An antibody Fv against a DUF4913 domain-containing protein from Streptomycetaceae

The surface this binder covers is a loop bearing a tryptophan between two cysteines, together with neighbouring helices and a stretch rich in glutamate and proline. It belongs to a DUF4913 domain-containing protein from Streptomycetaceae, and the sequence shown may be just one domain. All structures and binding effects here are computed rather than measured, and they may be mistaken.

Target sequence: MEEVLAVHRLLAQWAGFVAGVEDGYCWCAPEYHNDMACRDGLAEVWSALPAEPAAALRPVLDRWDARFRAATVPWPGHEEDVRWWRGRIPRLLEAEPGEPLSRGWPHGWDMMPFPRPDGVRVER

Starting binder: VH: QVQLVQSEAEVKKPGSSVKVSCKASGGRLKSNDASWVRQAPGQGLEWMGGILAVVGSTNYAQKFQGRVTITADKSTSTAYMELSSLRSEDTAVYYCARPPHPGYVFENPKFPYWGQGTLVTVSS VL: DIQMTQSPSSLSASVGDRVTITCRASQSISNKLNWYQQKPGKAPKLLIYAAGLSRSGVPSRFSGSGSGTDFTLTISSLQPEDFATYYCQQSYSSPLTFGQGTKVEIK

Predicted structure:
């Protein structure tokens, strides 16, 4: 089943990304948005799954989605939409030792249109 | 600071094996995953394989399949690469390269951390 | 396997010159392209990832661009410390592959 294999691959990518966010995301904001493409892909292909594989895989998706929600905070003032993951910022960002912060943000996050929210910490 | 320290240079006879170690130190490297890259004298970089240390899953370049074994020891933060049936063309500097987080060794791999390299010379 | 072809294989330039190095993939790799700098006797150093995103501490004269199959590393004003060999690396699929390298010599 080509759809089942595609979903397995996208789930593995989502899981790896979520685990990295939990540990402290160390890449820039544009790469964070690139990394979420696997979850966009999951949403696009999920409806093409046969009923049996979909039922078996749903608890796995829900578990990783719940972990991502726990590891992130919503954008300031952002309303949740269909792609709810795109409206989330990591709770924990990693920076290099001694790296200067700009409006509280580490390197590669200073293009954000707001100062670093209280719910987002920088670890160095 | 994250530091990757590799074992010392070795001189080996054809047909023997070599095992190169790569020990991580520093408080910010949260992954025991490793990739191994070699560079023959005057030549470019060549990926040999890597390990997802959490589960011990390995992936090797076809050229080295059957001769290379990559392992990780989480308790010492050390990765190992063993290359058997050595030939003169295996003379190279062997580098370990490590991602900052678990899971990135195979998915969109990029390597901010490198060991100093280990020269392995194979001569009769 | 995805083949990565760099050009030129070497170049010489003066301090202050604009230097352009290209990397071509044998198939589309989206933006999954990294650039490393390697100085003699040293390990590679990650400069650019995802085609154009800079690591912290990389001088602003280094920039990357491209997507799909064609990628470019540009040094806008070459400095003496930029003498090195530069490698592209695709991060799209296993096995990971590097370009052959471009040696940059300072006159």
């Amino acid at each position: 089943m080509e759809e089942v294999l595609a979903v397995h691959r996208l789930l593995a990518q989502w899981a790896g990304f979520v685990a990295g966010v939990e540990d402290g995301y160390c890449w820039c904001a544009p790469e964070y948005h690139n990394d979420m493409a696997c979850r966009d892909g999951l949403a696009e292909v999920w409806s093409a799954l046969p009923a049996e594989p979909a039922a078996a895989l749903r608890p796995v998706l829900d578990r990783w989605d719940a972990r991502f929600r726990a590891a992130t905070v919503p954008w300031p003032g952002h309303e949740e939409d269909v792609r709810w993951w795109r409206g989330r910022i990591p709770r924990l960002l990693e920076a290099e030792p001694g790296e200067p912060l700009s409006r509280g943000w580490p390197h590669g996050w200073d293009m954000m249109p707001f100062p670093r929210p209280d719910g987002v910490r920088v670890e160095r | 600071q994250v530091q990757l320290v590799q074992s010392e240079a070795e001189v080996k006879k054809p047909g023997s094996s070599v095992k190169v170690s790569c020990k991580a130190s520093g408080g910010r490297l949260k992954s025991n995953d490793a990739s191994w890259v070699r560079q023959a004298p005057g030549q470019g970089l060549e990926w040999m394989g890597g390990i997802l240390a959490v589960v011990g899953s390995t992936n090797y370049a076809q050229k080295f399949q059957g001769r290379v074994t990559i392992t990780a020891d989480k308790s010492t933060s050390t990765a190992y690469m063993e290359l058997s049936s050595l030939r003169s063309e295996d003379t190279a500097v062997y580098y370990c390269a490590r991602p900052p987080h678990p899971g990135y060794v195979f998915e969109n791999p990029k390597f901010p951390y490198w060991g100093q390299g280990t020269l392995v010379t194979v001569s009769s | 396997d995805i083949q990565m072809t760099q050009s030129p294989s070497s170049l010489s330039a003066s301090v202050g010159d604009r230097v352009t190095i290209t990397c071509r993939a044998s198939q589309s790799i989206s933006n999954k392209l990294n650039w490393y700098q390697q100085k003699p006797g040293k390990a590679p150093k990650l400069l650019i990832y995802a085609a154009g995103l800079s690591r912290s501490g990389v001088p602003s004269r280094f920039s990357g661009s491209g997507s799909g199959t064609d990628f470019t590393l540009t040094i806008s004003s070459l400095q003496p410390e930029d003498f090195a060999t530069y490698y592209c690396q695709q991060s799209y699929s296993s096995p990971l592959t590097f370009g052959q390298g471009t040696k940059v010599e300072i006159k």

Binder residues are marked HC for the heavy chain or LC for the light chain, and unmarked residues belong to the target. Numbering runs sequentially along each chain, without a standard antibody scheme.

In the starting model, HC Pro100, HC Lys110, HC Pro112, LC Leu46 and LC Tyr49 gather around the target's Trp27. HC Lys110 also forms a salt bridge with Glu31, CDR-L2 extends from Cys28 to Glu96 and His107, and HC Arg28 meets the target's C-terminus. Each variant is made from the best design so far and compared with it.

Would HC p.Pro102Gly and HC p.Tyr104Ile, together with LC p.Tyr49Asn, be a step backward for this binder?

Prediction: Yes, modelled binding worsens greatly. The two CDR-H3 residues originally only graze the target, whereas the framework residue LC Tyr49 lies against Trp27, Cys28 and Glu31 and hydrogen-bonds to the Cys28 backbone. The variant cannot be placed reliably on the target. Losing that ring is a plausible cause, but glycine may also loosen CDR-H3, and the three effects cannot be separated. The starting design stays.

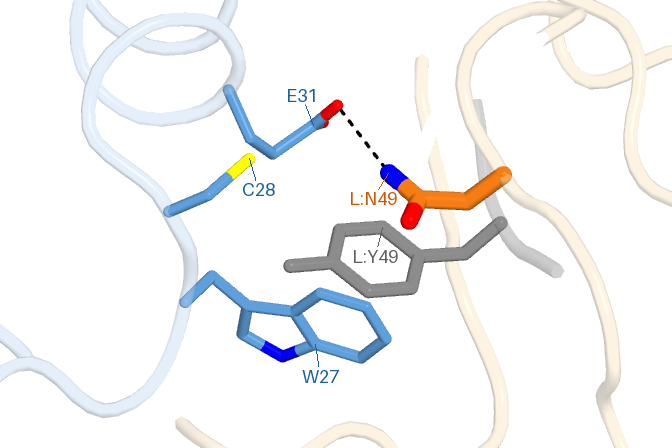
LC p.Tyr49Asn is shown with the old side chain in gray, the new one in orange, and target Trp27, Cys28 and Glu31 in blue. Each close-up shows one of several predicted models, with close polar atoms joined by dashes; some don't hold up in repeat predictions, and the text doesn't count them.

With HC p.Asn108Lys, does the binder become less sticky toward the target?

Prediction: Yes, it is expected to be far less sticky. This CDR-H3 position exchanges a hydrogen bond to Glu31 for a salt bridge with Asp35, while HC Arg28 loses its hold on Arg124. Lysine looks well suited to an acidic patch, and the contacts do not readily explain so large a drop. Perhaps the longer side chain crowds the site or shifts the binder. Asparagine is kept.

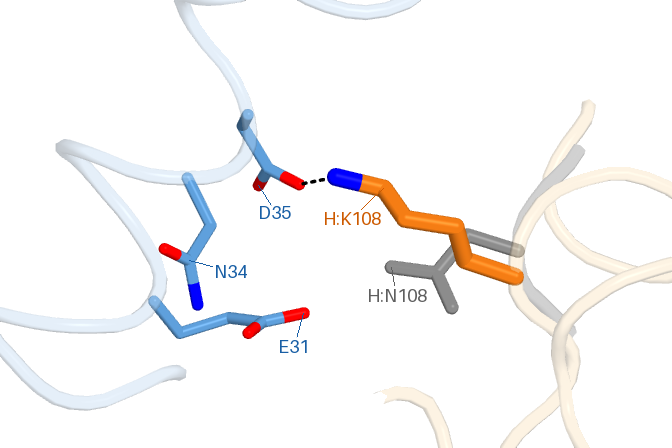
HC p.Asn108Lys is shown with target Glu31, Asn34 and Asp35.

After LC p.Tyr49Arg, does the binder bind the target more or less avidly?

Prediction: Much less avidly, the model suggests. The tyrosine's contacts with Trp27, Cys28 and Glu31 give way to a complex with no dependable arrangement. Arginine could in principle pair with Glu31, but a flexible, charged side chain probably cannot replace a rigid ring that both packs and hydrogen-bonds. This substitution comes alone, so it singles out LC Tyr49 as important, and the tyrosine stays.

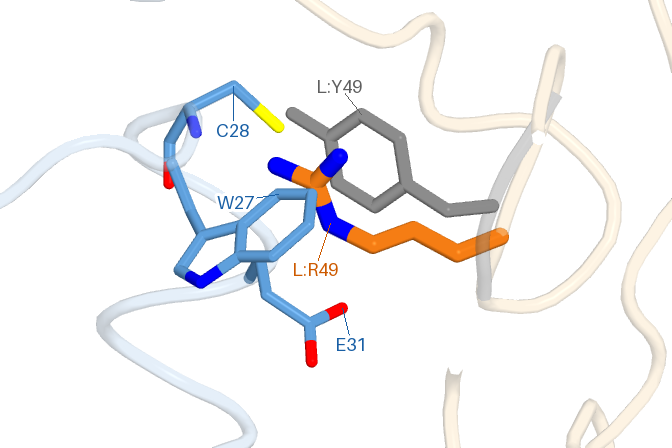
LC p.Tyr49Arg is shown with target Trp27, Cys28 and Glu31.

Does HC p.Glu107Phe bring about stronger binding than that of the best design so far?

Prediction: No; computed binding is about the same. The CDR-H3 glutamate only brushes Gln13, on a target helix, and phenylalanine rests against it more fully. Tolerance of such different side chains suggests a peripheral position, where added contact earns little. The substitution is not adopted.

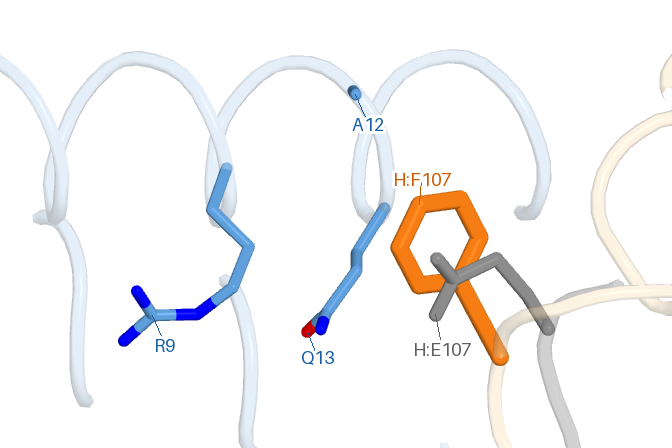
HC p.Glu107Phe is shown with target Arg9, Ala12 and Gln13.

Would combining HC p.Val54Thr, HC p.Pro102Ser and HC p.Val105Ile set the binder back?

Prediction: No, it is a step forward in predicted binding. HC position 54, in CDR-H2, and HC position 105, in CDR-H3, make no lasting target contact before or after. HC Pro102 skims Asp23, whereas the serine skims Gly16 and Gly20, and HC His101 stops packing against Cys26. These contacts do not explain the gain. Removing a proline may let the loop settle differently, but no single substitution can take the credit. All three are carried forward.

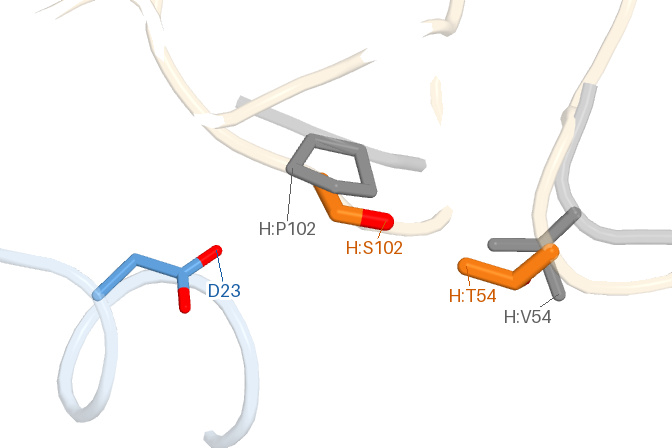
HC p.Pro102Ser and HC p.Val54Thr are shown with target Asp23.

Does HC p.Pro99Asn make the binder less sticky toward the target?

Prediction: No, it is modelled as about equally sticky. The proline, near the start of CDR-H3, has no consistent contact with the target, and asparagine just reaches Trp27. Elsewhere, HC Arg28 no longer packs against Glu94. These changes appear either to matter little or to cancel, and the proline is retained.

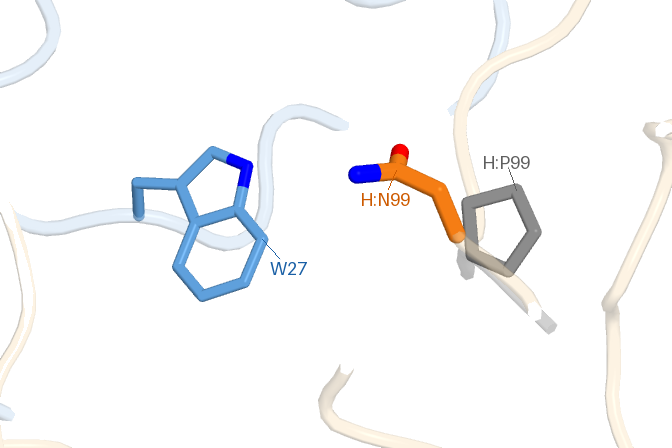
HC p.Pro99Asn is shown with target Trp27.

After LC p.Leu53Ser, is the target bound more or less avidly?

Prediction: Less avidly, by the computed result. The CDR-L2 leucine spans Cys28, Pro30 and Glu31, while serine makes only glancing contact with Cys28. The nearby LC Tyr49 also loses its packing against Glu31. A small polar side chain probably leaves this largely nonpolar patch poorly covered, so leucine stays.

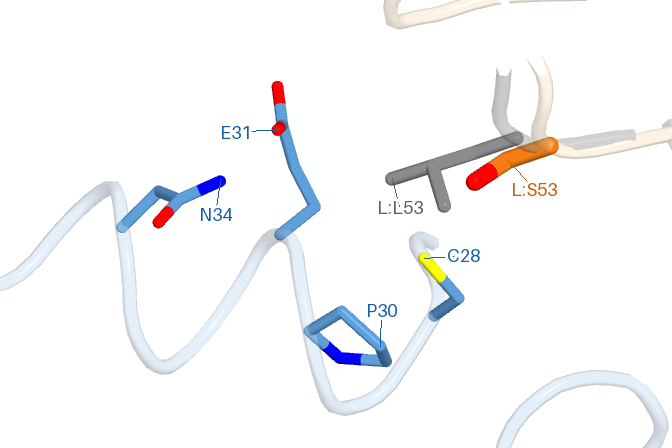
LC p.Leu53Ser is shown with target Cys28, Pro30, Glu31 and Asn34.

Does LC p.Leu53Ile give stronger binding than the best design so far?

Prediction: No, predicted binding weakens sharply. Isoleucine keeps the contact with Cys28 but misses Pro30 and Glu31, and LC Arg55 loses its salt bridge with Glu96. There are gains elsewhere: HC Leu52 meets Ala12, and HC Tyr104 hydrogen-bonds to Tyr25 and packs against Trp27. Isoleucine is as hydrophobic as leucine but branches closer to the backbone, so the likely lesson is that shape matters here and a mismatch can shift the whole interface. Leucine is again kept.

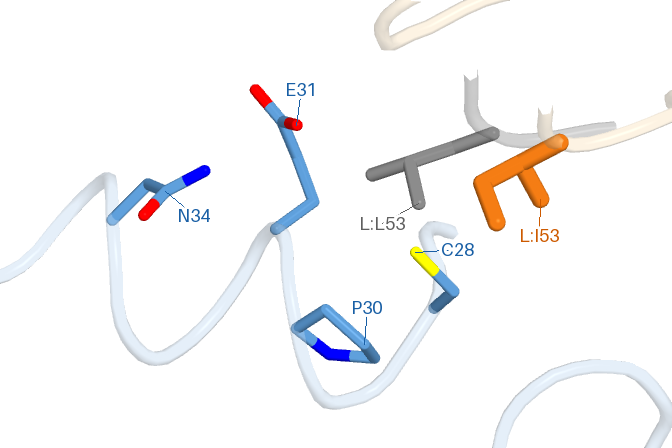
LC p.Leu53Ile is shown with target Cys28, Pro30, Glu31 and Asn34.

Would LC p.Ser56Tyr be a step backward?

Prediction: No, modelled binding improves. The CDR-L2 serine hydrogen-bonds to Glu99 and touches His107. Tyrosine gives up that bond but lies across Glu96, Glu99, Pro100 and His107. An aromatic ring suits proline, histidine and the carbon portions of glutamates, and this broader coverage seems to outweigh both the lost bond and the loss of HC Arg28's packing and salt bridge with Glu94. The tyrosine joins the best design so far.

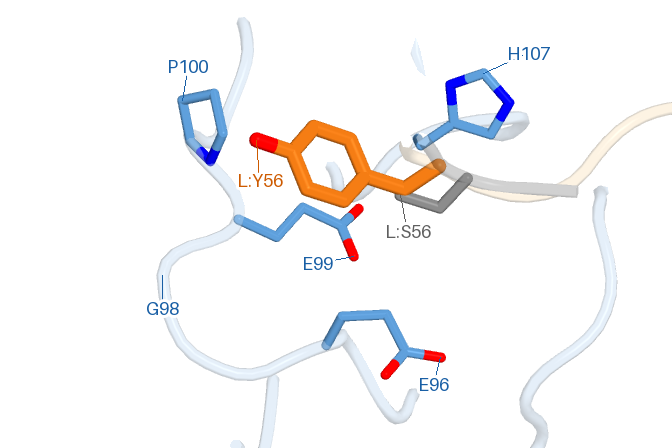
LC p.Ser56Tyr is shown with target Glu96, Gly98, Glu99, Pro100 and His107.

With LC p.Leu53Asn, does the binder lose stickiness toward the target?

Prediction: Yes, it is expected to be less sticky. Asparagine branches where leucine does, but its tip is flat and polar, and it packs only against Cys28. HC Arg28 regains its salt bridge with Glu94, apparently without making up the difference. As with serine and isoleucine, the contacts with Pro30 and Glu31 disappear, which points to them as leucine's advantage. The variant is set aside.

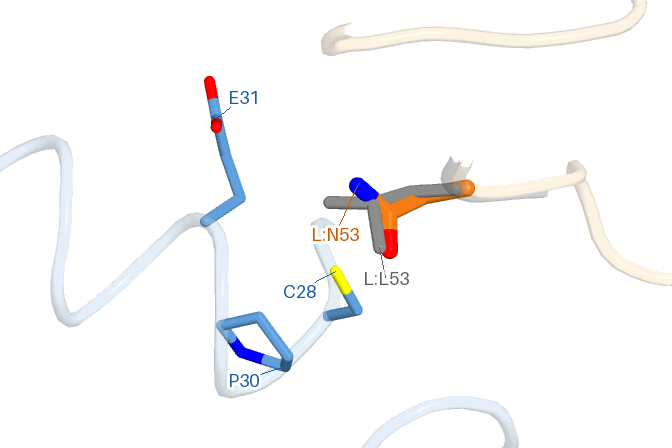
LC p.Leu53Asn is shown with target Cys28, Pro30 and Glu31.

After HC p.His101Gln, LC p.Leu53His and LC p.Tyr56Ser together, does the binder bind more or less avidly?

Prediction: Far less avidly, in the model. In CDR-H3, glutamine keeps the histidine's contact with Gly20 but loses Asp23. LC His53 reaches Cys28 and Pro30 but not Glu31, against which LC Tyr49 also stops packing. LC Ser56 recovers the hydrogen bond to Glu99 and still touches His107, but gives up the ring's wider coverage. Undoing a favorable substitution probably contributes, although each change's share is unknown. None is kept.

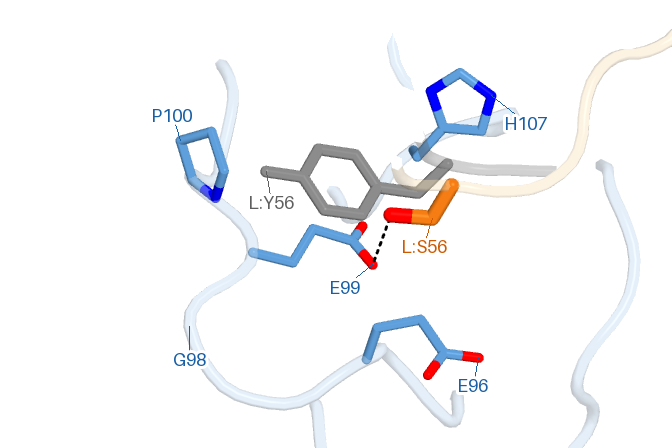
LC p.Tyr56Ser is shown with target Glu96, Gly98, Glu99, Pro100 and His107.

Does LC p.Ala50Asn strengthen binding relative to the best design so far?

Prediction: No, computed binding weakens. The CDR-L2 alanine lightly touches Glu31 and Asn34, and asparagine adds a hydrogen bond to Glu31. The contacts alone do not account for the decline. Several binder side chains already surround Glu31, so another polar group may cost more in crowding and lost hydration than its bond returns. Alanine stays.

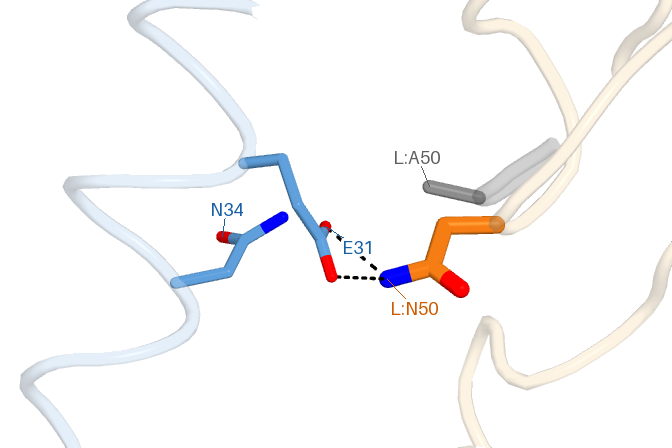
LC p.Ala50Asn is shown with target Glu31 and Asn34.

Would HC p.Asn108His, HC p.Pro112Phe and LC p.Tyr49His together move the binder backward?

Prediction: Yes, predicted binding becomes much worse. HC His108 lacks the hydrogen bond to Glu31 and only grazes Gln13. In CDR-H3, HC Pro112 sits against Trp27, whereas the bulkier phenylalanine merely brushes Trp27 and Glu96. LC His49 still packs against Trp27 and Glu31 but loses both the packing and the backbone hydrogen bond at Cys28. HC Glu107 gains a salt bridge with Arg9. A poorer fit around the tryptophan loop is a reasonable explanation, though no one substitution can be blamed. All three are discarded.

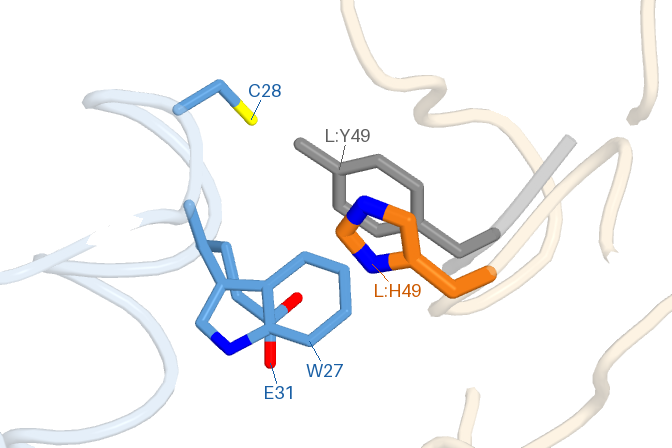
LC p.Tyr49His is shown with target Trp27, Cys28 and Glu31.

With HC p.Pro109Leu, does the binder become less sticky toward the target?

Prediction: No, it is modelled as stickier. Neither side chain at this CDR-H3 position stays in contact with the target. However, HC His101 regains Cys26 and HC Tyr104 settles against Ala12 and Ala15, while HC Lys30 loses a salt bridge with Glu123 and HC Asn108 loses its hydrogen bond to Glu31. The effect is presumably indirect: without proline's backbone constraint, the loop may fit the target's helix better. The leucine is carried forward.

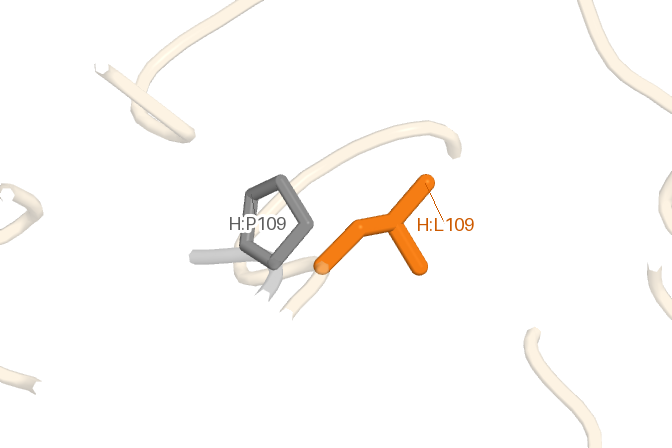
HC p.Pro109Leu is shown, with no target residue close enough to be drawn.

This variant is the best design overall. It carries HC p.Val54Thr, HC p.Pro102Ser, HC p.Val105Ile, HC p.Pro109Leu and LC p.Ser56Tyr, and it is predicted to bind far better than the starting design, with a confidently modelled interface.

Final binder: VH: QVQLVQSEAEVKKPGSSVKVSCKASGGRLKSNDASWVRQAPGQGLEWMGGILATVGSTNYAQKFQGRVTITADKSTSTAYMELSSLRSEDTAVYYCARPPHSGYIFENLKFPYWGQGTLVTVSS VL: DIQMTQSPSSLSASVGDRVTITCRASQSISNKLNWYQQKPGKAPKLLIYAAGLSRYGVPSRFSGSGSGTDFTLTISSLQPEDFATYYCQQSYSSPLTFGQGTKVEIK

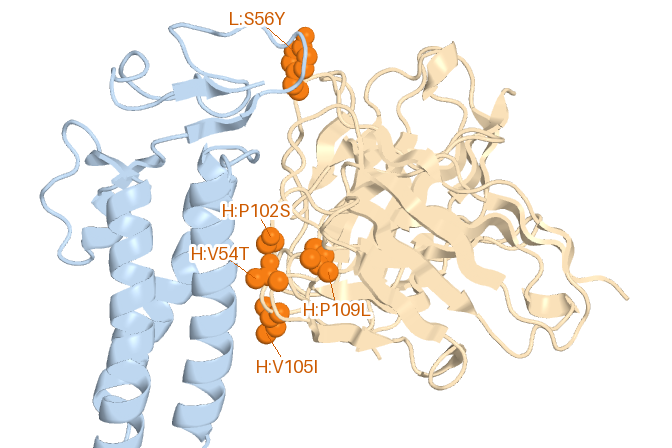
The whole final complex is shown with the target in pale blue, the binder in pale orange, and side chains that differ from the start as orange spheres.

The predictions favor a close fit around the target's Trp27, Cys28, Pro30 and Glu31. That means an aromatic ring with a hydroxyl at LC Tyr49, the particular nonpolar shape of LC Leu53, and a small residue at LC Ala50. They also favor the broad ring of LC Tyr56 over the Glu96, Glu99, Pro100 and His107 patch. In the final model, HC Pro100, HC Pro112 and LC Leu46 help enclose Trp27, while HC Lys110, LC Arg55 and HC Arg28 pair with target glutamates, although none of these is tested alone.

In CDR-H3, the favored design replaces the prolines at HC positions 102 and 109, the former only as part of a group. It lays HC Tyr104 and HC Ile105 along the helix around Ala12, and keeps the short, polar HC Asn108, now hydrogen-bonded to Asp35. HC positions 99 and 107 tolerate the substitutions tried. The predictions argue against replacing LC Tyr49 or LC Leu53, and against choosing a larger side chain merely to add a salt bridge or hydrogen bond near Glu31 and Asp35.